# Substitutions in a minibinder against an Opitutae DUF3108 protein

The surface that the binder covered on this DUF3108 domain-containing protein from Opitutae was a broad, largely hydrophobic face of β-strands. It was bordered by loops, one rich in phenylalanine, and by short helical stretches, with charged residues scattered around it. The 81-residue starting minibinder laid three helices and a connecting loop across this surface. All structures and binding outcomes described here were computed, not measured.

Target sequence: MRLRLALSFCLLAVAATAAELPSYFAAALARFTSDAPRGWAYTLTTTREGDTSVERYDPSRPKGGEWTLLERNGRAATADEIERYLRYKASSTPPTARATFEKGDLDRSTFELVSETATSAVFRGRFREDLKEPLLAHLLLELQIAKADPAVQSFTMRLTAPFTPALGVKMHELEVAMEFSPPSDDRPSLPRASRSRFRGRLFFFKLIEEDLRIAYSDFTRVVPRR

Starting binder sequence: MSDEEKFEMFLKLFKEAKEEGPSSEAAKIVMKILKDQERFLDVLETLLLGSTMKEPSEDFKEFREILEELKEEIEGGDDDD

Structure prediction before any mutation:
């Protein structure tokens, strides 16, 4: 009983102190990246509208052969599925590796502590309004941060209200979230899972949707091919 | 102005752009609208799909095809009809 009251009171007190950010917030962001993990091979398990796939990424393999389709819908991928998959991968130039956001994109003055436990804290804030890409300023960012060995444990960015960025474009829903493993002496904080969701209209009436979930597994350190 | 009224205004501009040619003021306005659609689609794909190189959903792919067809009609598409 009294422990529950103390925890509730601490949550209220934490909300009142959001004006200055604790030192572990800056420390966690300093080591953070949302880039693809450099120097690692890994497996992606993807779910999209009940359809699943399993892929392997290995940057030590020759260029053009880094991605392998292993399974579709719980079975080994067929030769036709592999051929289509490789054709798509070959036709796509990998985007320049980009973080989902850079730590310098945050407007730190907007961040507030939302909740806190003995080991972690959740902060909520916004991106700078003077960025080249205006979409980010319409998102609300939540960061879950480990306190003792500071690291970003997860983030969620979400469109706060419907947004009309241009003639004929209406964004109704956008959410991008990622979870990360804790760092250790032997490995950095690595992605564990992500979710990406969008619903909107482009070209006035064309409904565009995406709802994608990815699980990361089987990380192996490798030397990327040059 | 309603979304239907905006779309009808776009269709009028698109017809004028086709009739007046790719250097006309109407064609410049239409191309900007189409390129804005394309730019936001690129931003969305980057945020949603990132470095995983996931194939976008059919909605994204269909829309890119539509945008390419419309741009071709303005910049040097078939005028033979």
């Amino acid at each position: 009983m009294r422990l529950r009251l103390a925890l509730s009171f601490c949550l209220l007190a934490v909300a009142a102190t959001a004006a200055e950010l604790p030192s572990y917030f800056a420390a966690a962001l300093a080591r953070f990246t949302s880039d693809a993990p450099r120097g690692w091979a890994y497996t992606l398990t993807t779910t999209r509208e009940g359809d699943t796939s399993v892929e392997r990424y290995d940057p030590s393999r020759p260029k053009g052969g880094e991605w392998t389709l292993l399974e579709r819908n719980g079975r080994a991928a067929t030769a036709d599925e592999i051929e289509r998959y490789l054709r798509y991968k070959a036709s796509s130039t990998p985007p320049t590796a980009r973080a989902t956001f850079e730590k310098g994109d945050l407007d730190r003055s907007t961040f507030e502590l939302v909740s806190e436990t003995a080991t972690s804290a959740v902060f909520r804030g916004r991106f700078r309004e003077d960025l080249k890409e205006p979409l980010l300023a319409h998102l609300l960012l939540e960061l879950q941060i480990a306190k003792a060995d500071p690291a970003v444990q997860s983030f969620t960015m979400r469109l706060t209200a419907p947004f009309t960025p241009a003639l004929g474009v209406k964004m109704h829903e956008l959410e991008v979230a990622m979870e990360f493993s804790p760092p250790s002496d032997d490995r950095p904080s690595l992605p564990r899972a992500s979710r990406s969701r969008f619903r909107g209209r482009l070209f006035f009436f064309k409904l565009i949707e995406e709802d994608l979930r990815i699980a990361y597994s089987d990380f192996t350190r490798v030397v990327p091919r040059r | 102005m309603s979304d239907e009224e905006k779309f009808e205004m776009f269709l009028k501009l698109f017809k004028e752009a086709k009739e007046e040619g790719p250097s006309s003021e109407a064609a410049k306005i239409v191309m900007k609208i189409l390129k804005d659609q394309e730019r936001f689609l690129d931003v969305l794909e980057t945020l949603l799909l990132g470095s995983t190189m996931k194939e976008p959903s059919e909605d994204f792919k269909e829309f890119r095809e539509i945008l390419e067809e419309l741009k071709e009609e303005i910049e040097g598409g078939d005028d033979d009809d």

The binder's first helix met target L167 and F203 to F205. Its second ran from L167 toward L135 and the strand residues L174 and F198. The following loop reached target T46, Y88 and I214, and the third helix returned past I208 to L202 and F203.

Each mutant was made from, and compared with, the reference: the best design up to that point, initially the starting binder. Substitutions always refer to binder positions.

## F40→D

The F40→D mutant was predicted to bind about as well as the reference, and was not kept. In the second helix, F40 had rested against target P165. Aspartate preserved that contact and also reached target M171. Since a small charged residue could stand in for the ring, aromatic bulk appeared unnecessary here.

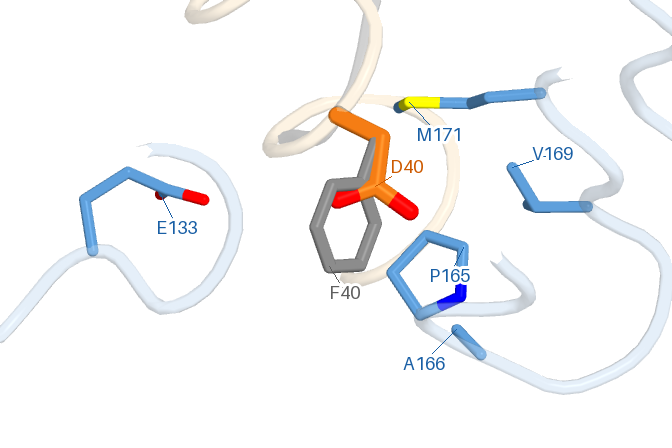
F40→D near target P165, V169 and M171, with the old side chain in gray, the new one in orange and target residues in blue. Only one of the repeated predictions is pictured each time, with dashes for its possible hydrogen bonds; the discussion ignores those that don't recur across predictions.

## K6→R + S57→T

Together, K6→R + S57→T left predicted binding essentially unchanged, and neither was retained. Arginine kept the first helix's contacts with target L167 and F204, but placed its positive charge near target K170. In the loop, threonine gave up serine's hydrogen bonds to target E209 and E210 and touched target R48 instead. Those bonds seemed dispensable, although opposing effects could have cancelled.

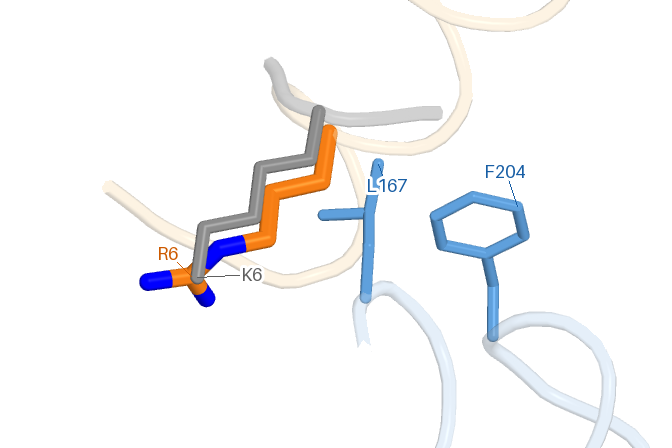
K6→R beside target L167 and F204.

## D59→E

With D59→E, the binder was expected to be neither stronger nor weaker, so the reference stood. D59, in the third helix, had lain against target I208 and hydrogen-bonded to the backbone of target E209. The longer glutamate only grazed that stretch, while binder S51 gained a hydrogen bond to the backbone of target A36.

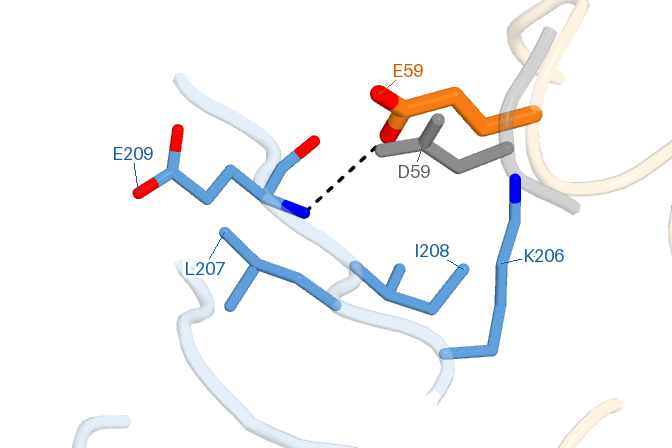
D59→E alongside target K206, L207, I208 and E209.

## F63→Y

F63→Y made no appreciable difference to predicted binding and was set aside. Both rings sat against target L202 and F203 from the third helix. The added hydroxyl found no hydrogen-bonding partner on the target, so tyrosine probably did the same nonpolar job as phenylalanine.

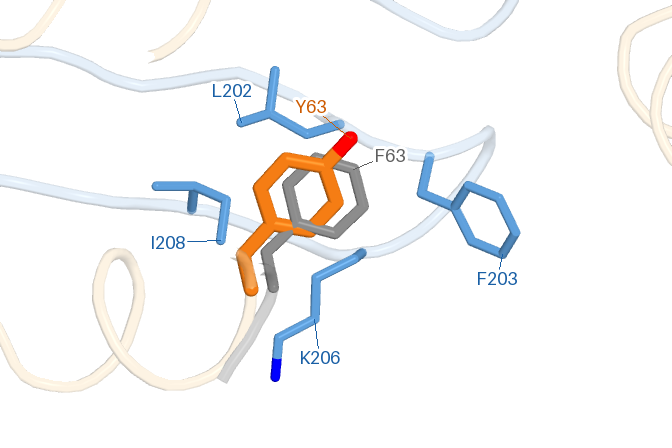
F63→Y with target L202, F203, K206 and I208.

## F40→A

The F40→A mutant was predicted to bind better and became the reference. Alanine still touched target P165, and binder F60 gained a contact with target L202, although binder L48 and K54 lost theirs with target R197 and L212, respectively.

A small, helix-favoring side chain may have let the second helix sit more comfortably against the target loop. Aspartate had also reduced the bulk without a predicted gain, perhaps because its charge and poorer helix propensity offset the benefit.

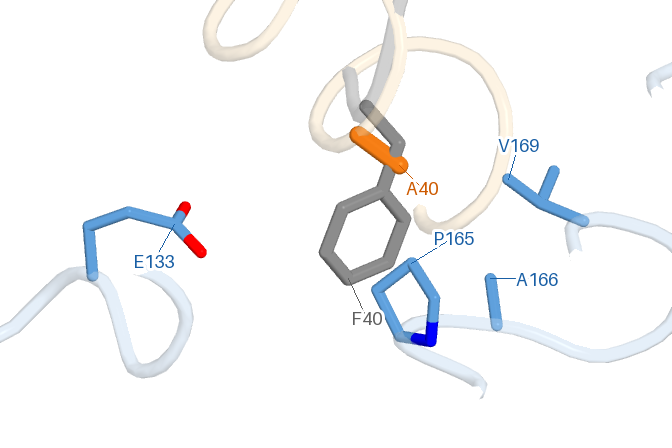
F40→A facing target E133, P165, A166 and V169.

## E62→Y

Predicted binding held level with E62→Y, which was not adopted. In the reference, this third-helix glutamate only brushed target K206, and tyrosine made no lasting contact with the target. The position appeared too peripheral for a larger hydrophobic surface to help.

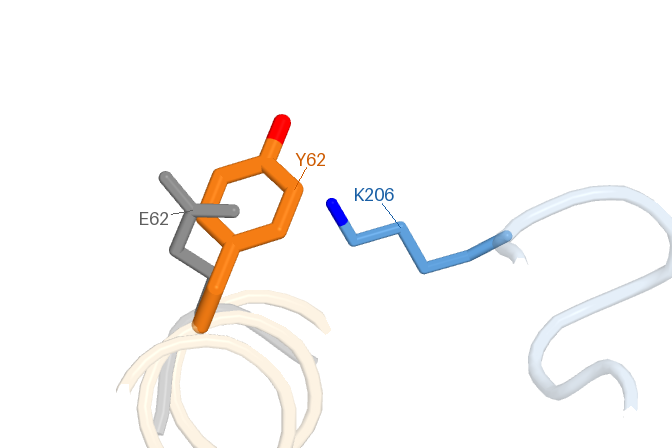
E62→Y near target K206.

## S51→G

S51→G was expected to give a binder of similar strength, and serine stayed. This loop residue had made only glancing contacts with target S34 to A36 and R98. Glycine was just as loosely associated, with target T96, R98 and T100, and neighboring binder T52 lost its contact with target I214. Extra backbone freedom brought no evident benefit.

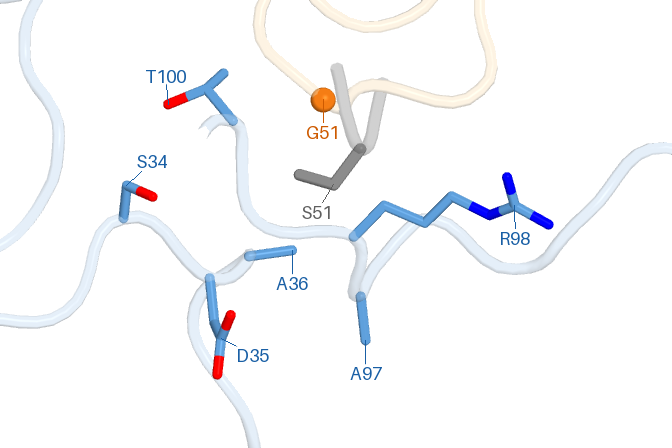
S51→G among target S34, D35, A36, R98 and T100.

## D3→F + K54→Y

The double mutant D3→F + K54→Y was predicted to bind worse and was dropped. Near the start of the first helix, phenylalanine settled against target F204, which aspartate had only skimmed. In the loop, K54 had formed a hydrogen bond with target T46, a salt bridge with target E55 and a backbone hydrogen bond with target Y88, while also touching target I214. Tyrosine lay against target T46, R48 and L212 but made none of those polar bonds.

Trading a flexible, polar side chain for a rigid ring at position 54 was a plausible cause, but neither substitution was tested alone.

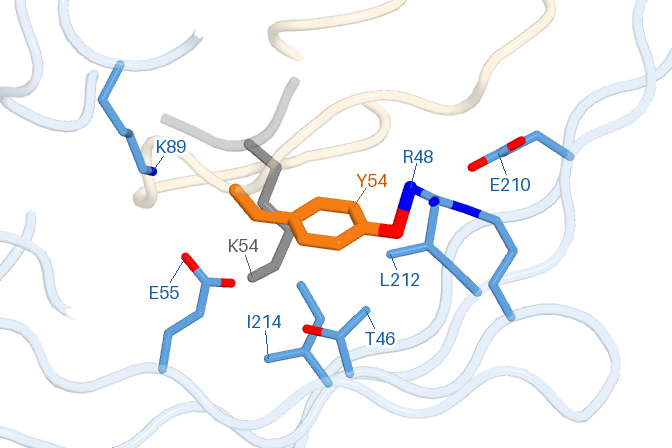
K54→Y with target T46, R48, E55, L212 and I214.

## F10→N

For F10→N, the prediction was roughly unchanged binding, and the reference was retained. F10, in the first helix, had leaned on target F203 and F204. Asparagine touched target L167 and F204, while binder Q37 lost target V169, K6 lost F204 and F7 lost F203. The contacts did not explain why this thinner hydrophobic cover was tolerated.

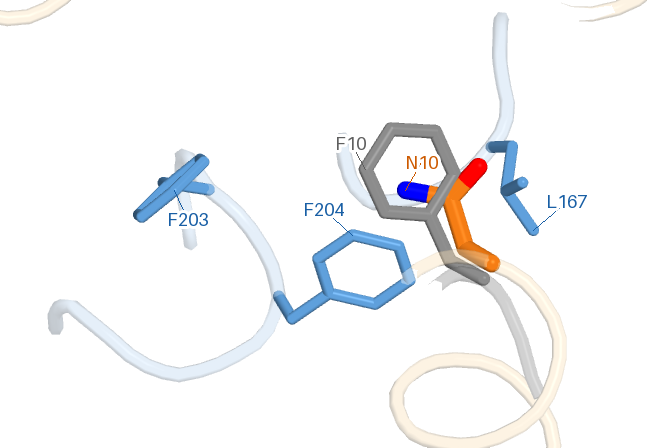
F10→N next to target L167, F203 and F204.

## L70→V

The L70→V mutant was expected to bind much like the reference and was not carried forward. Leucine in the third helix had reached target F203, whereas the shorter valine scarcely did. Binder Q37 gained a contact with that residue and a hydrogen bond to its backbone, which may have compensated.

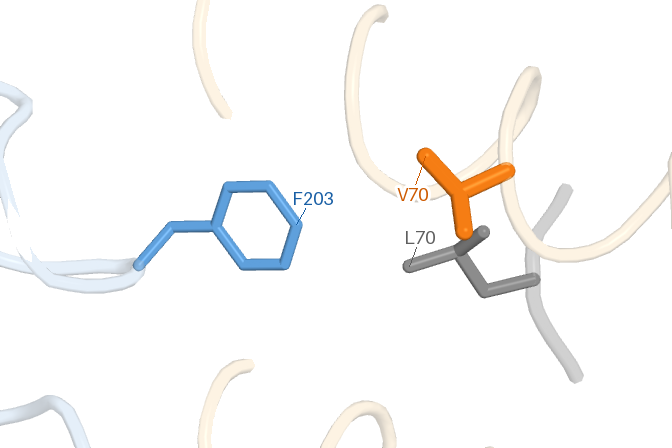
L70→V beside target F203.

## L44→N

L44→N was expected to make a weaker binder and was discarded. From the middle of the second helix, binder L44 had nestled against target M171 and F198. Asparagine kept only F198, and the third helix loosened, with binder F60 losing target L202 and I66 losing target F203. A polar amide was probably a poor match for this nonpolar patch, where it would shed water without gaining hydrogen bonds to the target.

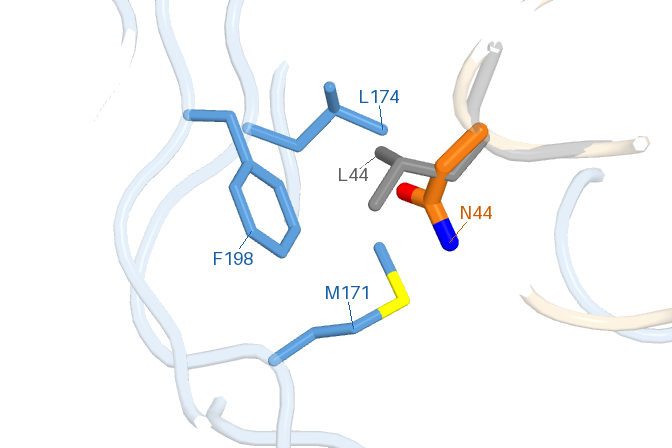
L44→N against target M171, L174 and F198.

## L48→I + D59→N

No clear change in binding was predicted for L48→I + D59→N, and the pair was left behind. In the second helix, isoleucine kept leucine's contacts with target S196 and F198, including the backbone hydrogen bond to S196, but no longer reached target L174. Asparagine stayed against target I208 and lost the salt bridge that D59 made with target K206 in this reference. Neither the exact branching at position 48 nor the charge at 59 appeared essential.

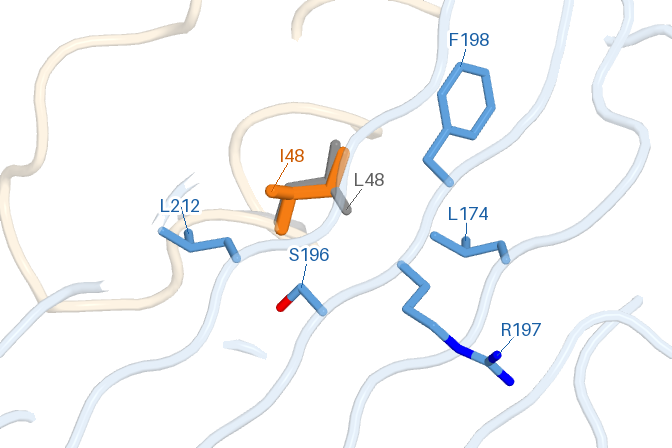
L48→I with target L174, S196, R197 and F198.

## L44→D + L47→D

The L44→D + L47→D mutant was predicted to bind far worse and was rejected. The binder also shifted on the target. Aspartate at position 44 still touched target F198, but lost M171 and sat near the like charge of target E210. One helical turn away, aspartate at 47 lost leucine's contact with target L135 and only grazed target L44, R98 and Y216.

Two carboxylates on a hydrophobic helix face would be costly to bury and could destabilize the helix itself. The result agreed with L44→N, although the share due to position 47 was not isolated.

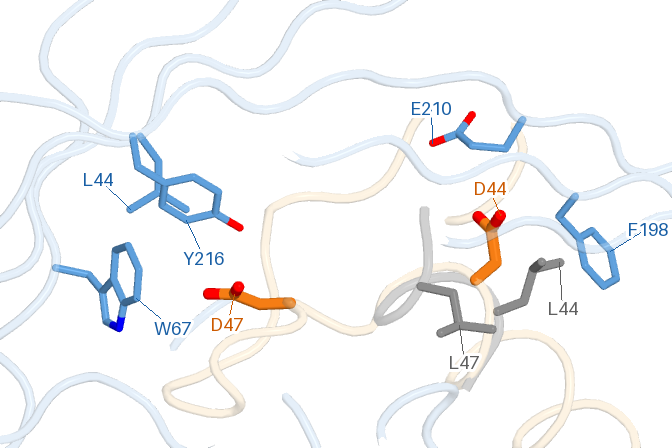
L44→D + L47→D, with the old binder overlaid on the new pose, near target L44, W67, F198, E210 and Y216.

## R39→K + K54→E

R39→K + K54→E was expected to be about as strong a binder as the reference, which stayed in place. Either basic residue at position 39, in the second helix, made only slight contact with target E133. Glutamate at 54 turned the salt bridge with target E55 into a like-charge approach, but remained against target T46, hydrogen-bonded to target S53 and formed a salt bridge with target R72.

This pocket thus seemed to offer partners for either charge. Unlike tyrosine, glutamate replaced the lost polar bonds with new ones.

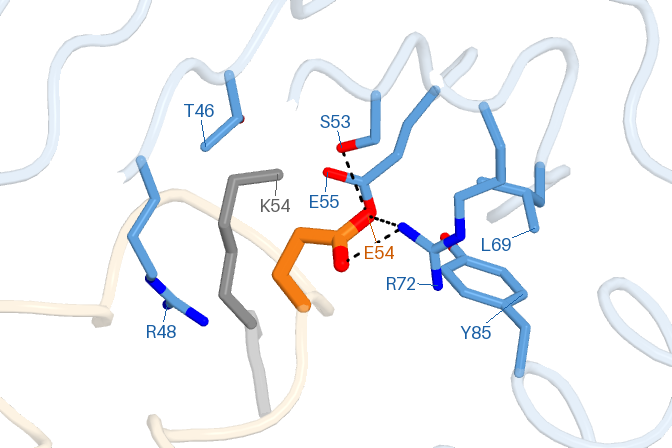
K54→E among target T46, S53, E55 and R72.

## K6→Q + V43→A

The K6→Q + V43→A mutant was predicted to bind better and took over as the reference, with F40→A still present. Glutamine kept lysine's contacts with target L167 and F204, and alanine in the second helix kept valine's with target E133 and L135. Binder D3 gained a contact with target F204.

Such similar contacts did little to explain the improvement. Removing a positive charge near target K170 may have helped, as may alanine's smaller size and greater helix propensity, but the two substitutions were not separated.

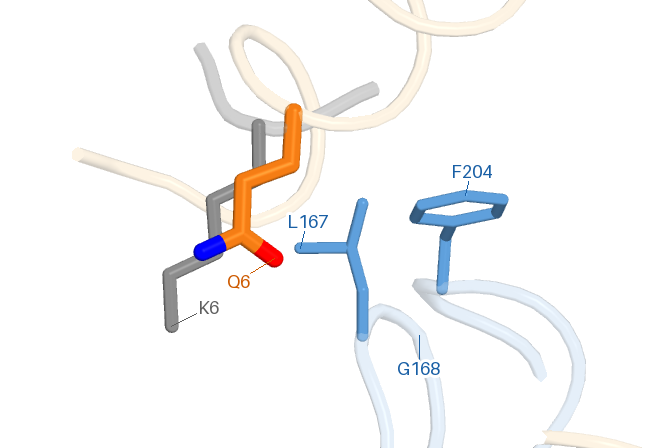
K6→Q beside target L167, G168 and F204.

## D3→S + I66→M

Predicted binding stayed about the same with D3→S + I66→M, so neither was kept. In the new reference, D3 formed salt bridges with target K170 and R201 and touched target F204. Serine exchanged these for a hydrogen bond to the F204 backbone. Methionine in the third helix contacted target F203 as isoleucine had. The salt bridges at this edge appeared replaceable, at least in this combination.

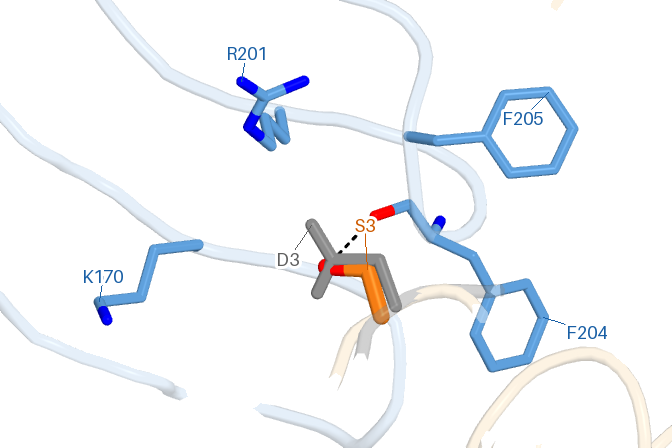
D3→S near target K170, R201, F204 and F205.

## The final design and what the target favored

The best design overall carried K6→Q + F40→A + V43→A. It was predicted to bind better than the starting binder, and its interface was modelled with confidence.

Final binder sequence: MSDEEQFEMFLKLFKEAKEEGPSSEAAKIVMKILKDQERALDALETLLLGSTMKEPSEDFKEFREILEELKEEIEGGDDDD

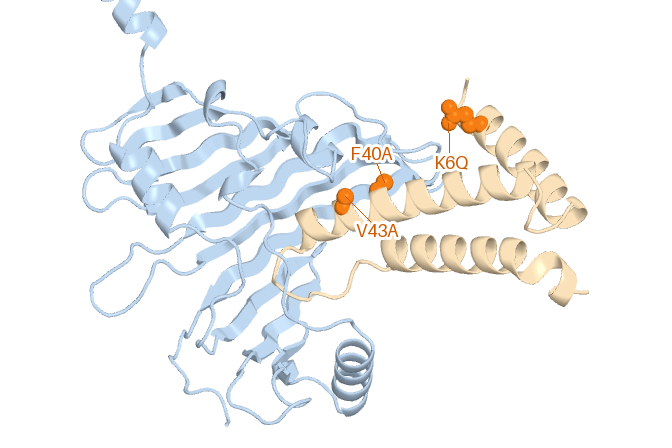
The final complex, with the target in pale blue, the binder in pale orange and the side chains that differ from the start as orange spheres.

The predictions favored a second helix with hydrophobic side chains facing the target's strands and small ones beside its loops. Binder L44, against target M171, L174 and F198, had the clearest support as an anchor. It was accompanied by L47 against target L135 and L48 against target L174, S196 and F198, where isoleucine also served. Alanine was favored at position 40, next to target P165. Alanine at 43 and neutral glutamine at 6 were favored as a pair.

Binder F7, F10, F60, F63, I66 and L70 covered the target's L202 to F205 stretch, though the individual substitutions tried there were tolerated. Position 54 appeared to suit a flexible, charged side chain able to find polar partners around target T46. Altering peripheral charges and hydrogen bonds at positions 57, 59 and 62 brought no predicted gain.

The main things to avoid, according to the predictions, were a polar residue at position 44 and, above all, acidic residues at 44 and 47 together. Aromatic residues at 3 and 54 were also disfavored in combination.